Nanobody variants against a BlaI/MecI/CopY family regulator

The target is a BlaI/MecI/CopY family transcriptional regulator from Catenulisporales: MARLGELERAVMDVLWNTPEPVPATHIVDVLPREHAPAVTTILTVLDRLGAKGFVTRVRHGRAYRYSATTSKAELIANTMLEALDTTSDRRSALVHFAGAVSEEEKAVLRELLASG

The starting nanobody, numbered sequentially along its chain, is: EVQLVESGGGVVQPGGSLRLSCAASGFTTSAFTMYWYRQAAGIERELIASIGLLDRTKYVDSVKGRFTISRDNSENTMYLQMNSLRAEDTGLYYCAKLRNSYDSSTGTIEPSLYWGQGTLVTVSS

Predicted starting complex, target first:
């Protein structure tokens, strides 16, 4: 099972909410203080997340900076598509979705679909 | 249910080209974010390219301009065209598909990846 452990999830939540690559010390600084892990522990977690395909790193000077392989927006979009795949009646699901979104969101959707 | 099968790996000289394929079953490739990773000996897997919704592509700097990710809906297959290959491109190449499961008990999204078995690319001088 490829589930994230509790600390792995906390690290990913930081990275998903951070648009640019960050050093491991940044992740340590923003994690909840109740269970503040050592930098070496976070480096081990980042290595495991990298092996699982969720984290990438880039060299920045003498150190690495880390980011998620998938943006939060892309993760959410894929989650919406996974949910839609659970039904044989995709049209009905889309009708209910369209009825629930705001007028601002409808306008965004119209613009994107017209340009595509 | 979901299966990913890579093919097209082989031995090639520096400067050569290869085209990798990732045949998918159990989902429609064009509807989801998919990835190519590579793993050199003794190194963790690294993301090298992705193709996302609306066919938006991303590449790591080391492959930009040399590799092209694409997909073909009629074949339900993702491709990686690799040109100008270098010795450092040697490795096991994996395709992957993003999978998210919603855990209603915690209200969280649990991301994971479906992986293929890999196809070996050797660039030898």
């Amino acid at each position: 099972m490829a589930r994230l452990g509790e600390l792995e999830r906390a690290v990913m939540d930081v990275l998903w909410n951070t648009p640019e690559p960050v050093p491991a010390t940044h992740i340590v600084d923003v994690l909840p203080r109740e269970h503040a892990p050592a930098v070496t522990t976070i480096l081990t977690v980042l290595d495991r997340l990298g092996a699982k395909g969720f984290v990438t790193r880039v060299r920045h000077g003498r150190a690495y900076r880390y980011s998620a392989t998938t943006s939060k927006a892309e993760l959410i979009a894929n989650t919406m598509l996974e949910a839609l795949d659970t039904t044989s009646d995709r049209r009905s699901a889309l009708v209910h979705f369209a009825g629930a979104v705001s007028e601002e969101e409808k306008a965004v959707l119209r613009e994107l679909l017209a340009s595509g | 249910e979901v299966q990913l099968v890579e093919s097209g790996g082989g031995v090639v000289q520096p400067g050569g080209s290869l085209r990798l394929s990732c045949a998918a079953s159990g989902f429609t490739t064009s509807a989801f974010t998919m990835y190519w990773y590579r793993q050199a000996a003794g190194i963790e897997r690294e993301l090298i390219a992705s193709i996302g919704l609306l066919d938006r592509t991303k590449y790591v700097d080391s492959v930009k301009g040399r590799f092209t990710i694409s997909r073909d809906n009629s074949e339900n297959t993702m491709y990686l065209q690799m040109n100008s290959l270098r010795a450092e491109d040697t490795g096991l190449y994996y395709c992957a598909k993003l999978r998210n499961s919603y855990d209603s008990s915690t209200g969280t999204i649990e991301p994971s990846l479906y992986w293929g078995q890999g196809t070996l690319v050797t660039v030898s001088s």

The structures and the direction of every binding change come from computation, and none has been checked by measurement.

Variant 1. The starting nanobody is the first reference, the design against which a variant is compared. Pro111→Trp replaces a CDR3 residue whose contacts are unknown, since this reference cannot be placed reliably on the target. In this binder, the replacement is predicted to reduce binding. The variant has no dependable placement either, but exchanging a small, rigid ring for a bulky indole may disturb the loop's shape.

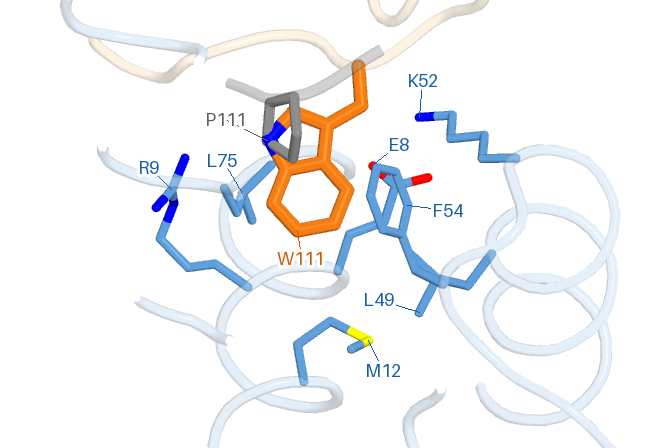
Pro111→Trp, with the old side chain in gray, the new one in orange, and target residues including Arg9, Phe54 and Leu75 in blue. The close-ups each come from a single predicted structure, whose polar contacts are dashed; the description keeps to bonds found in a majority of the models.

Variant 2. Tyr35→Gln/Arg99→Pro changes CDR1 and CDR3 together, with no known partners for either old residue. With both in place, predicted binding falls. The model remains too uncertain to show why. Losing an aromatic ring, losing a positive charge or constraining the backbone could each contribute.

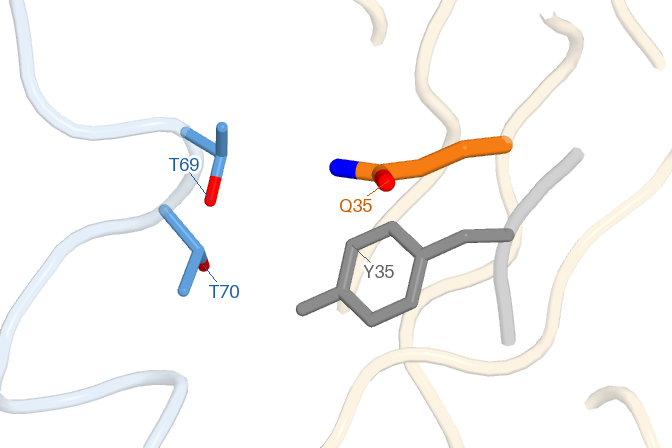
Tyr35→Gln, shown with target Thr69 and Thr70.

Variant 3. Gly52→Asp/Thr108→Ser adds an acidic side chain to CDR2 and trims a methyl group from CDR3, again at positions without assignable contacts. Adding this pair to the binder should make binding weaker. No trustworthy interface emerges. Aspartate may fit poorly where glycine needs almost no room, but its effect cannot be separated from the serine's.

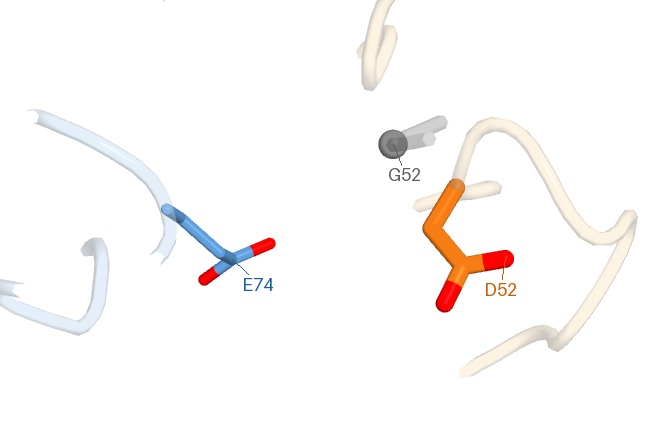
Gly52→Asp, shown with target Glu74.

Variant 4. Leu98→Asp puts a charge in place of a hydrophobic CDR3 residue whose partners are unresolved. Carrying it, the modelled complex appears less stable than the reference. There are no reliable contacts to interpret, though a carboxylate would be costly if this position has to shed water on binding.

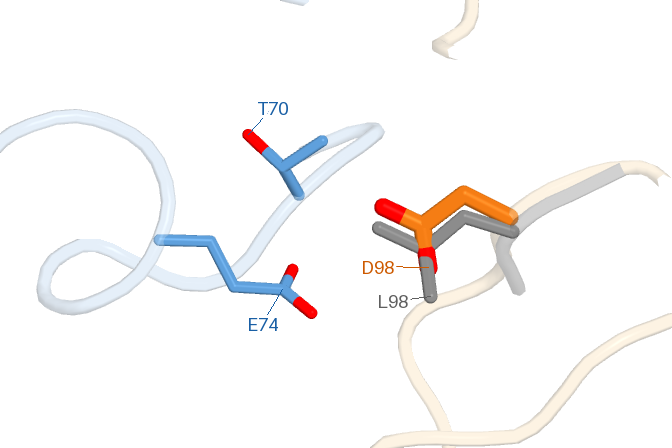
Leu98→Asp with target Thr70 and Glu74, the old binder superimposed on the variant's pose.

Variant 5. Ser112→Asp introduces the same charge farther along CDR3, where the serine's contacts are likewise undefined. In this binder, the replacement leaves predicted binding about the same. Asp112 only grazes target Met1 and Phe54, which suggests a peripheral position where the charge gains and costs little. The reference keeps its serine.

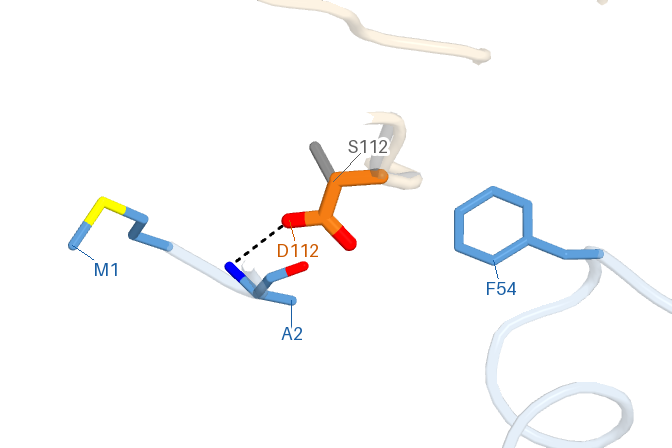
Ser112→Asp, shown with target Met1, Ala2 and Phe54.

Variant 6. Tyr35→Gln now comes alone, still without a clear picture of what the tyrosine touches. With it in place, computed binding falls. The variant's position on the target stays uncertain, but this replacement is unfavorable even without the proline of variant 2. Glutamine can form hydrogen bonds, so what it lacks may be the ring's bulk or reach.

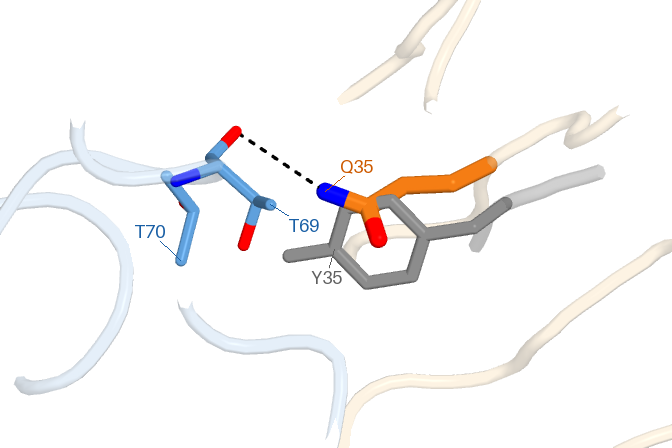
Tyr35→Gln on its own, shown with target Thr69 and Thr70.

Variant 7. Phe32→Gly removes a large aromatic side chain, with no established target contacts, from CDR1. Adding this replacement should make binding far tighter. The nanobody now takes a credible position, in which Gly32 lightly brushes target Asn78 and Leu81. Since glycine offers so little contact, the benefit is probably indirect: the phenyl ring may obstruct the approach to this target helix, or glycine may let CDR1 adopt a better shape. This variant becomes the reference.

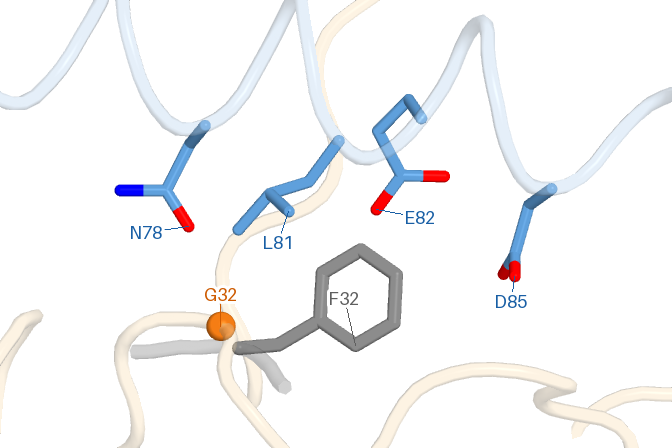
Phe32→Gly, shown with target Asn78, Leu81, Glu82 and Asp85.

Variant 8. Ile109→Leu alters a CDR3 residue that rests against target Leu75, Ile76 and Thr79 while its backbone hydrogen-bonds to target Arg9. Carrying leucine, the predicted complex appears less stable than the reference. The backbone bond survives, but the side chain now lies against target Lys72, and binder Leu113 loses its packing with target Phe54. The two isomers are similarly hydrophobic, so isoleucine's branching near the backbone probably fits this helical surface better.

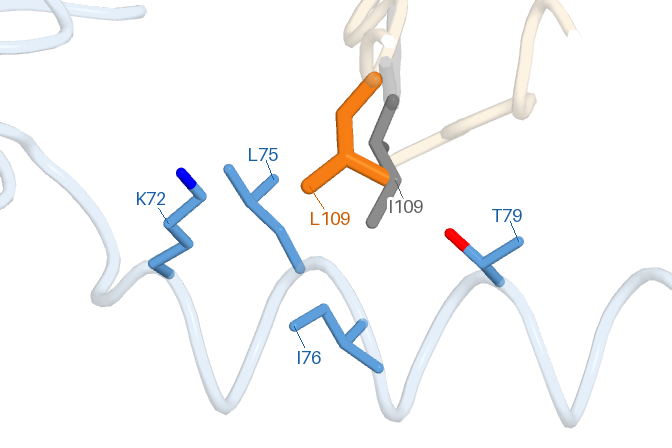
Ile109→Leu, shown with target Lys72, Leu75, Ile76 and Thr79.

Variant 9. Thr29→Ser/Leu113→Asn changes a CDR1 threonine in slight contact with target Asp85 and Arg90, and a CDR3 leucine lying against target Gly53 and Phe54. In this binder, the pair is predicted to reduce binding sharply. The nanobody can no longer be placed with confidence. A polar amide is a poor substitute for leucine beside a phenyl ring, which makes position 113 the likelier cause, although neither replacement is tested alone.

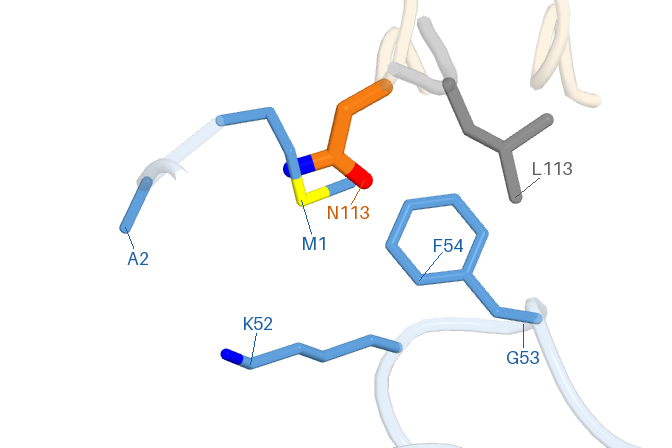
Leu113→Asn with target residues including Gly53 and Phe54, the variant superimposed on the reference's pose.

Variant 10. Asp103→Gly/Glu110→Asp changes acidic residues in CDR3. Asp103 forms a salt bridge with target Arg3, while Glu110 pairs with target Arg9 and hydrogen-bonds to the backbone of target Leu4. With both replacements in place, predicted binding falls. Gly103 makes no lasting contact, and Asp110 turns to Arg3 instead. Elsewhere, binder Thr29 gains a hydrogen bond to target Asp85, and binder Leu53 meets target Leu81. These gains apparently cannot compensate for a shorter acid that no longer reaches Arg9 and Leu4, the loss of Asp103, or both.

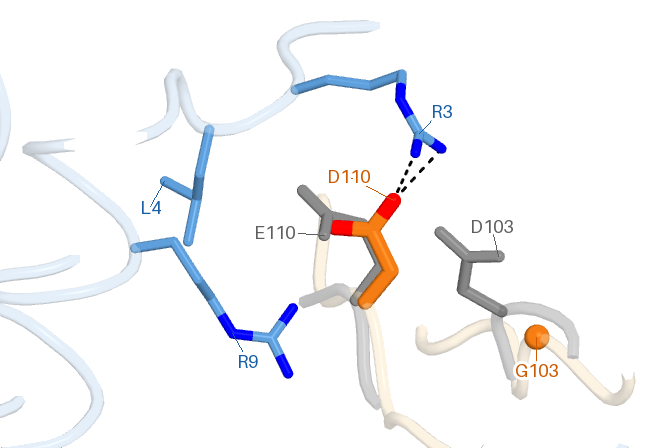
Asp103→Gly/Glu110→Asp, shown with target Arg3, Leu4 and Arg9.

Variant 11. Thr33→Ile replaces a CDR1 residue that hydrogen-bonds to target Glu74 and Asn78, sits against Glu74, and also bonds to Asn78 through its backbone. Adding isoleucine should make binding weaker. It touches both residues but keeps none of those hydrogen bonds. Binder Thr29, Leu53 and Asn100 gain contacts, while binder Leu98 and Trp115 lose their packing with target Thr70 and Gly53, respectively. The likely lesson is that this polar patch needs a hydroxyl partner more than extra hydrocarbon.

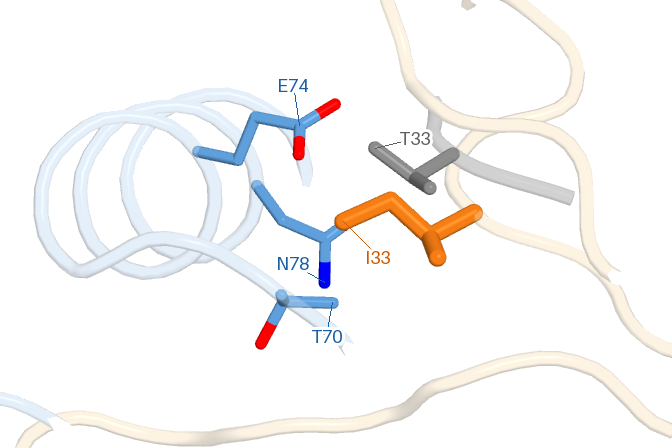
Thr33→Ile, shown with target Thr70, Glu74 and Asn78.

Variant 12. Ala31→Met/Pro111→Phe enlarges a CDR1 alanine that just reaches target Leu81 and a CDR3 proline nestled among target Leu4, Trp16 and Phe54. Carrying both, the modelled complex appears far less stable than the reference. No reliable arrangement remains. Methionine may contribute, but the loss with tryptophan in variant 1 also suggests that position 111 needs proline's compactness or its hold on the backbone.

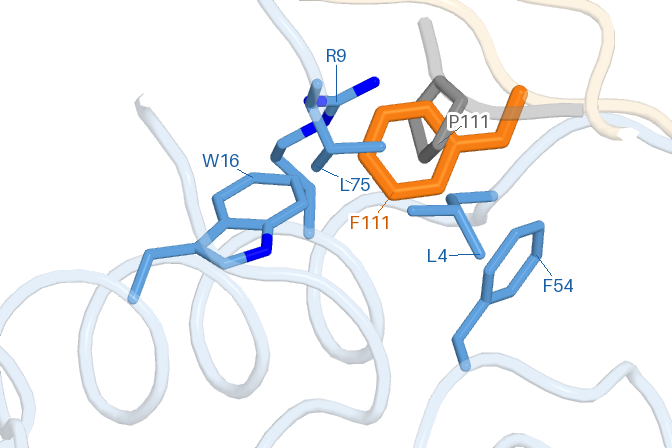
Pro111→Phe, shown with target residues including Leu4, Trp16 and Phe54.

Variant 13. Phe27→Tyr adds a hydroxyl to a CDR1 ring in marginal contact with target Asp85. In this binder, it does not appreciably alter predicted binding. Tyr27 has no persistent target partner, and binder Thr28 loses its hydrogen bond to Asp85. This edge of the interface seems to tolerate small rearrangements, and the reference stays as it is.

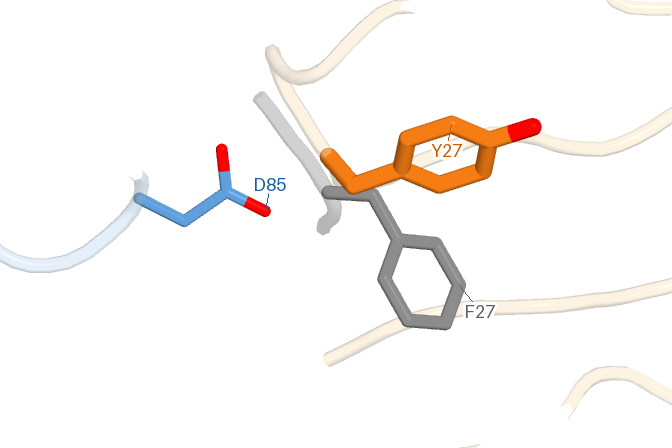
Phe27→Tyr, shown with target Asp85.

Variant 14. Asp103→Gly, now alone, removes the side chain that forms a salt bridge with target Arg3. With it in place, computed binding falls. Gly103 finds no steady partner, binder Glu110 loses its salt bridge to target Arg9, and binder Ile109 slips off target Ile76. Asp103 may therefore both supply charge and help position the rest of CDR3. Its loss could account for variant 10, leaving the separate effect of Glu110→Asp unknown.

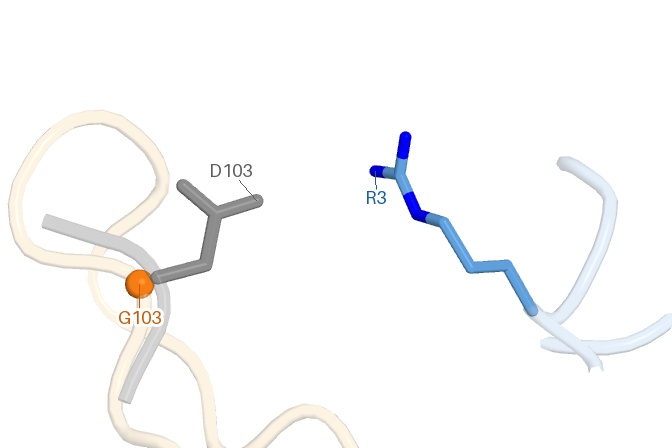
Asp103→Gly, shown with target Arg3.

Variant 15. Asn100→Val changes a CDR3 residue that lies against target Leu75 and Thr79, hydrogen-bonding to Thr79 and to the backbone of Leu75. Adding valine should make binding little different. Val100 fits against target Leu75, Asn78 and Thr79, and binder Ser112 settles onto target Met1, while binder Leu98 and Ile109 lose target Thr70 and Ile76, respectively. Nonpolar packing seems to offset the lost hydrogen bonds here, unlike at position 33. The replacement is not carried forward.

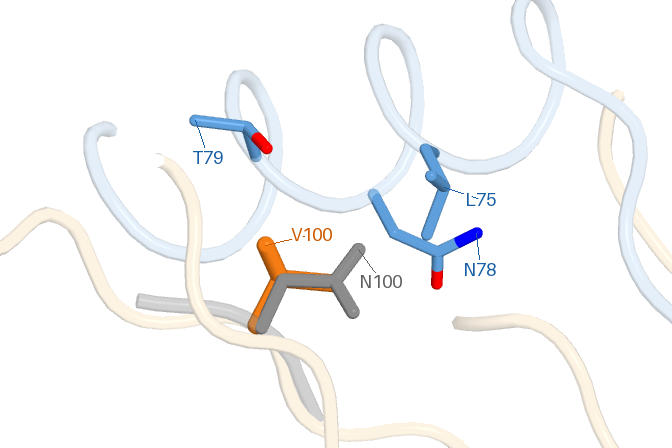
Asn100→Val, shown with target Leu75, Asn78 and Thr79.

Variant 16. Thr108→Asp/Leu113→Met changes a CDR3 threonine resting against target Arg9 and the leucine beside target Gly53 and Phe54. Carrying the pair, the predicted complex appears less stable than the reference. Locally, both look attractive: Asp108 forms a salt bridge with Arg9, and Met113 keeps leucine's partners while adding a backbone hydrogen bond to target Ala2. Binder Ser112 and Tyr114 also gain packing with target Met1. However, binder Thr28, Asp103 and Ile109 lose their respective links to target Asp85, Arg3 and Ile76, and these losses may outweigh the gains. Neither replacement can be singled out.

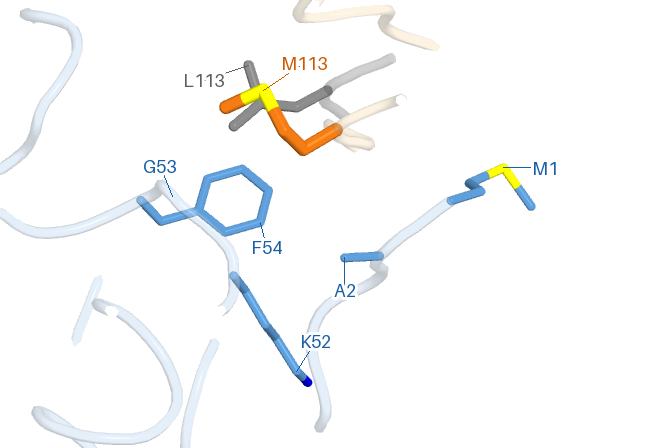
Leu113→Met, shown with target residues including Ala2, Gly53 and Phe54.

Variant 17. Asn100→Pro/Ser112→Gly replaces the asparagine bonded to target Leu75 and Thr79, and a serine that skims target Met1 and Phe54. In this binder, the pair is predicted to boost binding. Pro100 lies against target Leu75, Asn78 and Thr79, while Gly112 only brushes Phe54. Valine has the same partners in variant 15 without a gain, so contacts alone do not explain the result. Proline may steady CDR3, or glycine may ease a turn after binder Pro111, but neither is isolated. Both are carried forward.

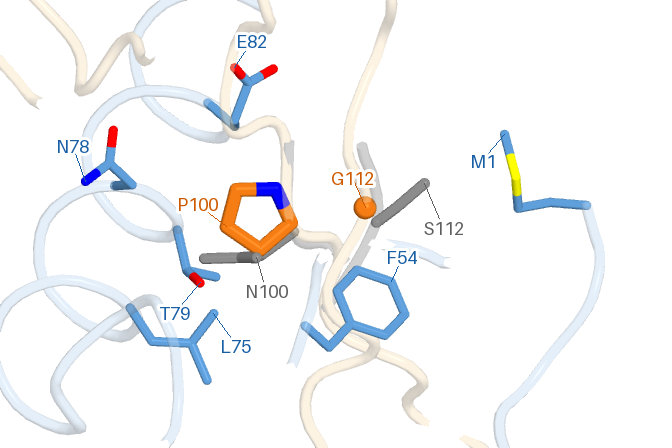
Asn100→Pro/Ser112→Gly, shown with target residues including Phe54, Leu75, Asn78 and Thr79.

The best design overall is variant 17, which carries Phe32→Gly/Asn100→Pro/Ser112→Gly. It is predicted to bind far better than the starting nanobody, with moderate confidence in the modelled interface.

Its sequence is: EVQLVESGGGVVQPGGSLRLSCAASGFTTSAGTMYWYRQAAGIERELIASIGLLDRTKYVDSVKGRFTISRDNSENTMYLQMNSLRAEDTGLYYCAKLRPSYDSSTGTIEPGLYWGQGTLVTVSS

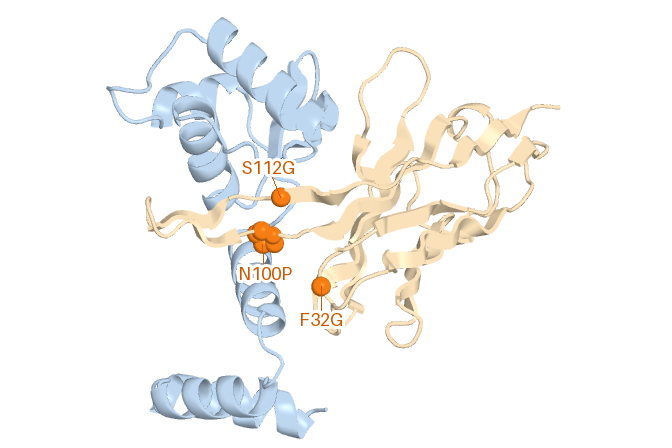
The whole final complex, with the target in pale blue, the binder in pale orange, and the side chains that differ from the start as orange spheres.

The predictions favor a binder that fits closely along the target helix from Glu74 to Asp85. That means glycine rather than phenylalanine at binder position 32, a hydrogen-bonding threonine at 33, and hydrophobic leucine at 98 and isoleucine at 109. Tyrosine is preferred at 35, where it hydrogen-bonds to target Thr70 in the final model. Binder Arg99 forms a salt bridge with target Glu82, though its contribution is not tested alone. Position 100 can do without side-chain hydrogen bonds, and proline there is favored in combination with glycine at 112.

Near the target's amino terminus, the predictions favor acids, with binder Asp103 facing target Arg3 and, less certainly, binder Glu110 facing target Arg9. The neighboring nonpolar surface around target Trp16 and Phe54 suits a compact proline at binder position 111 and probably leucine at 113. The changes to avoid are large aromatic rings at 32 or 111, a negative charge at 98, glutamine at 35, altered branching at 109, loss of the hydroxyl at 33 or the acid at 103, and probably a polar side chain at 113.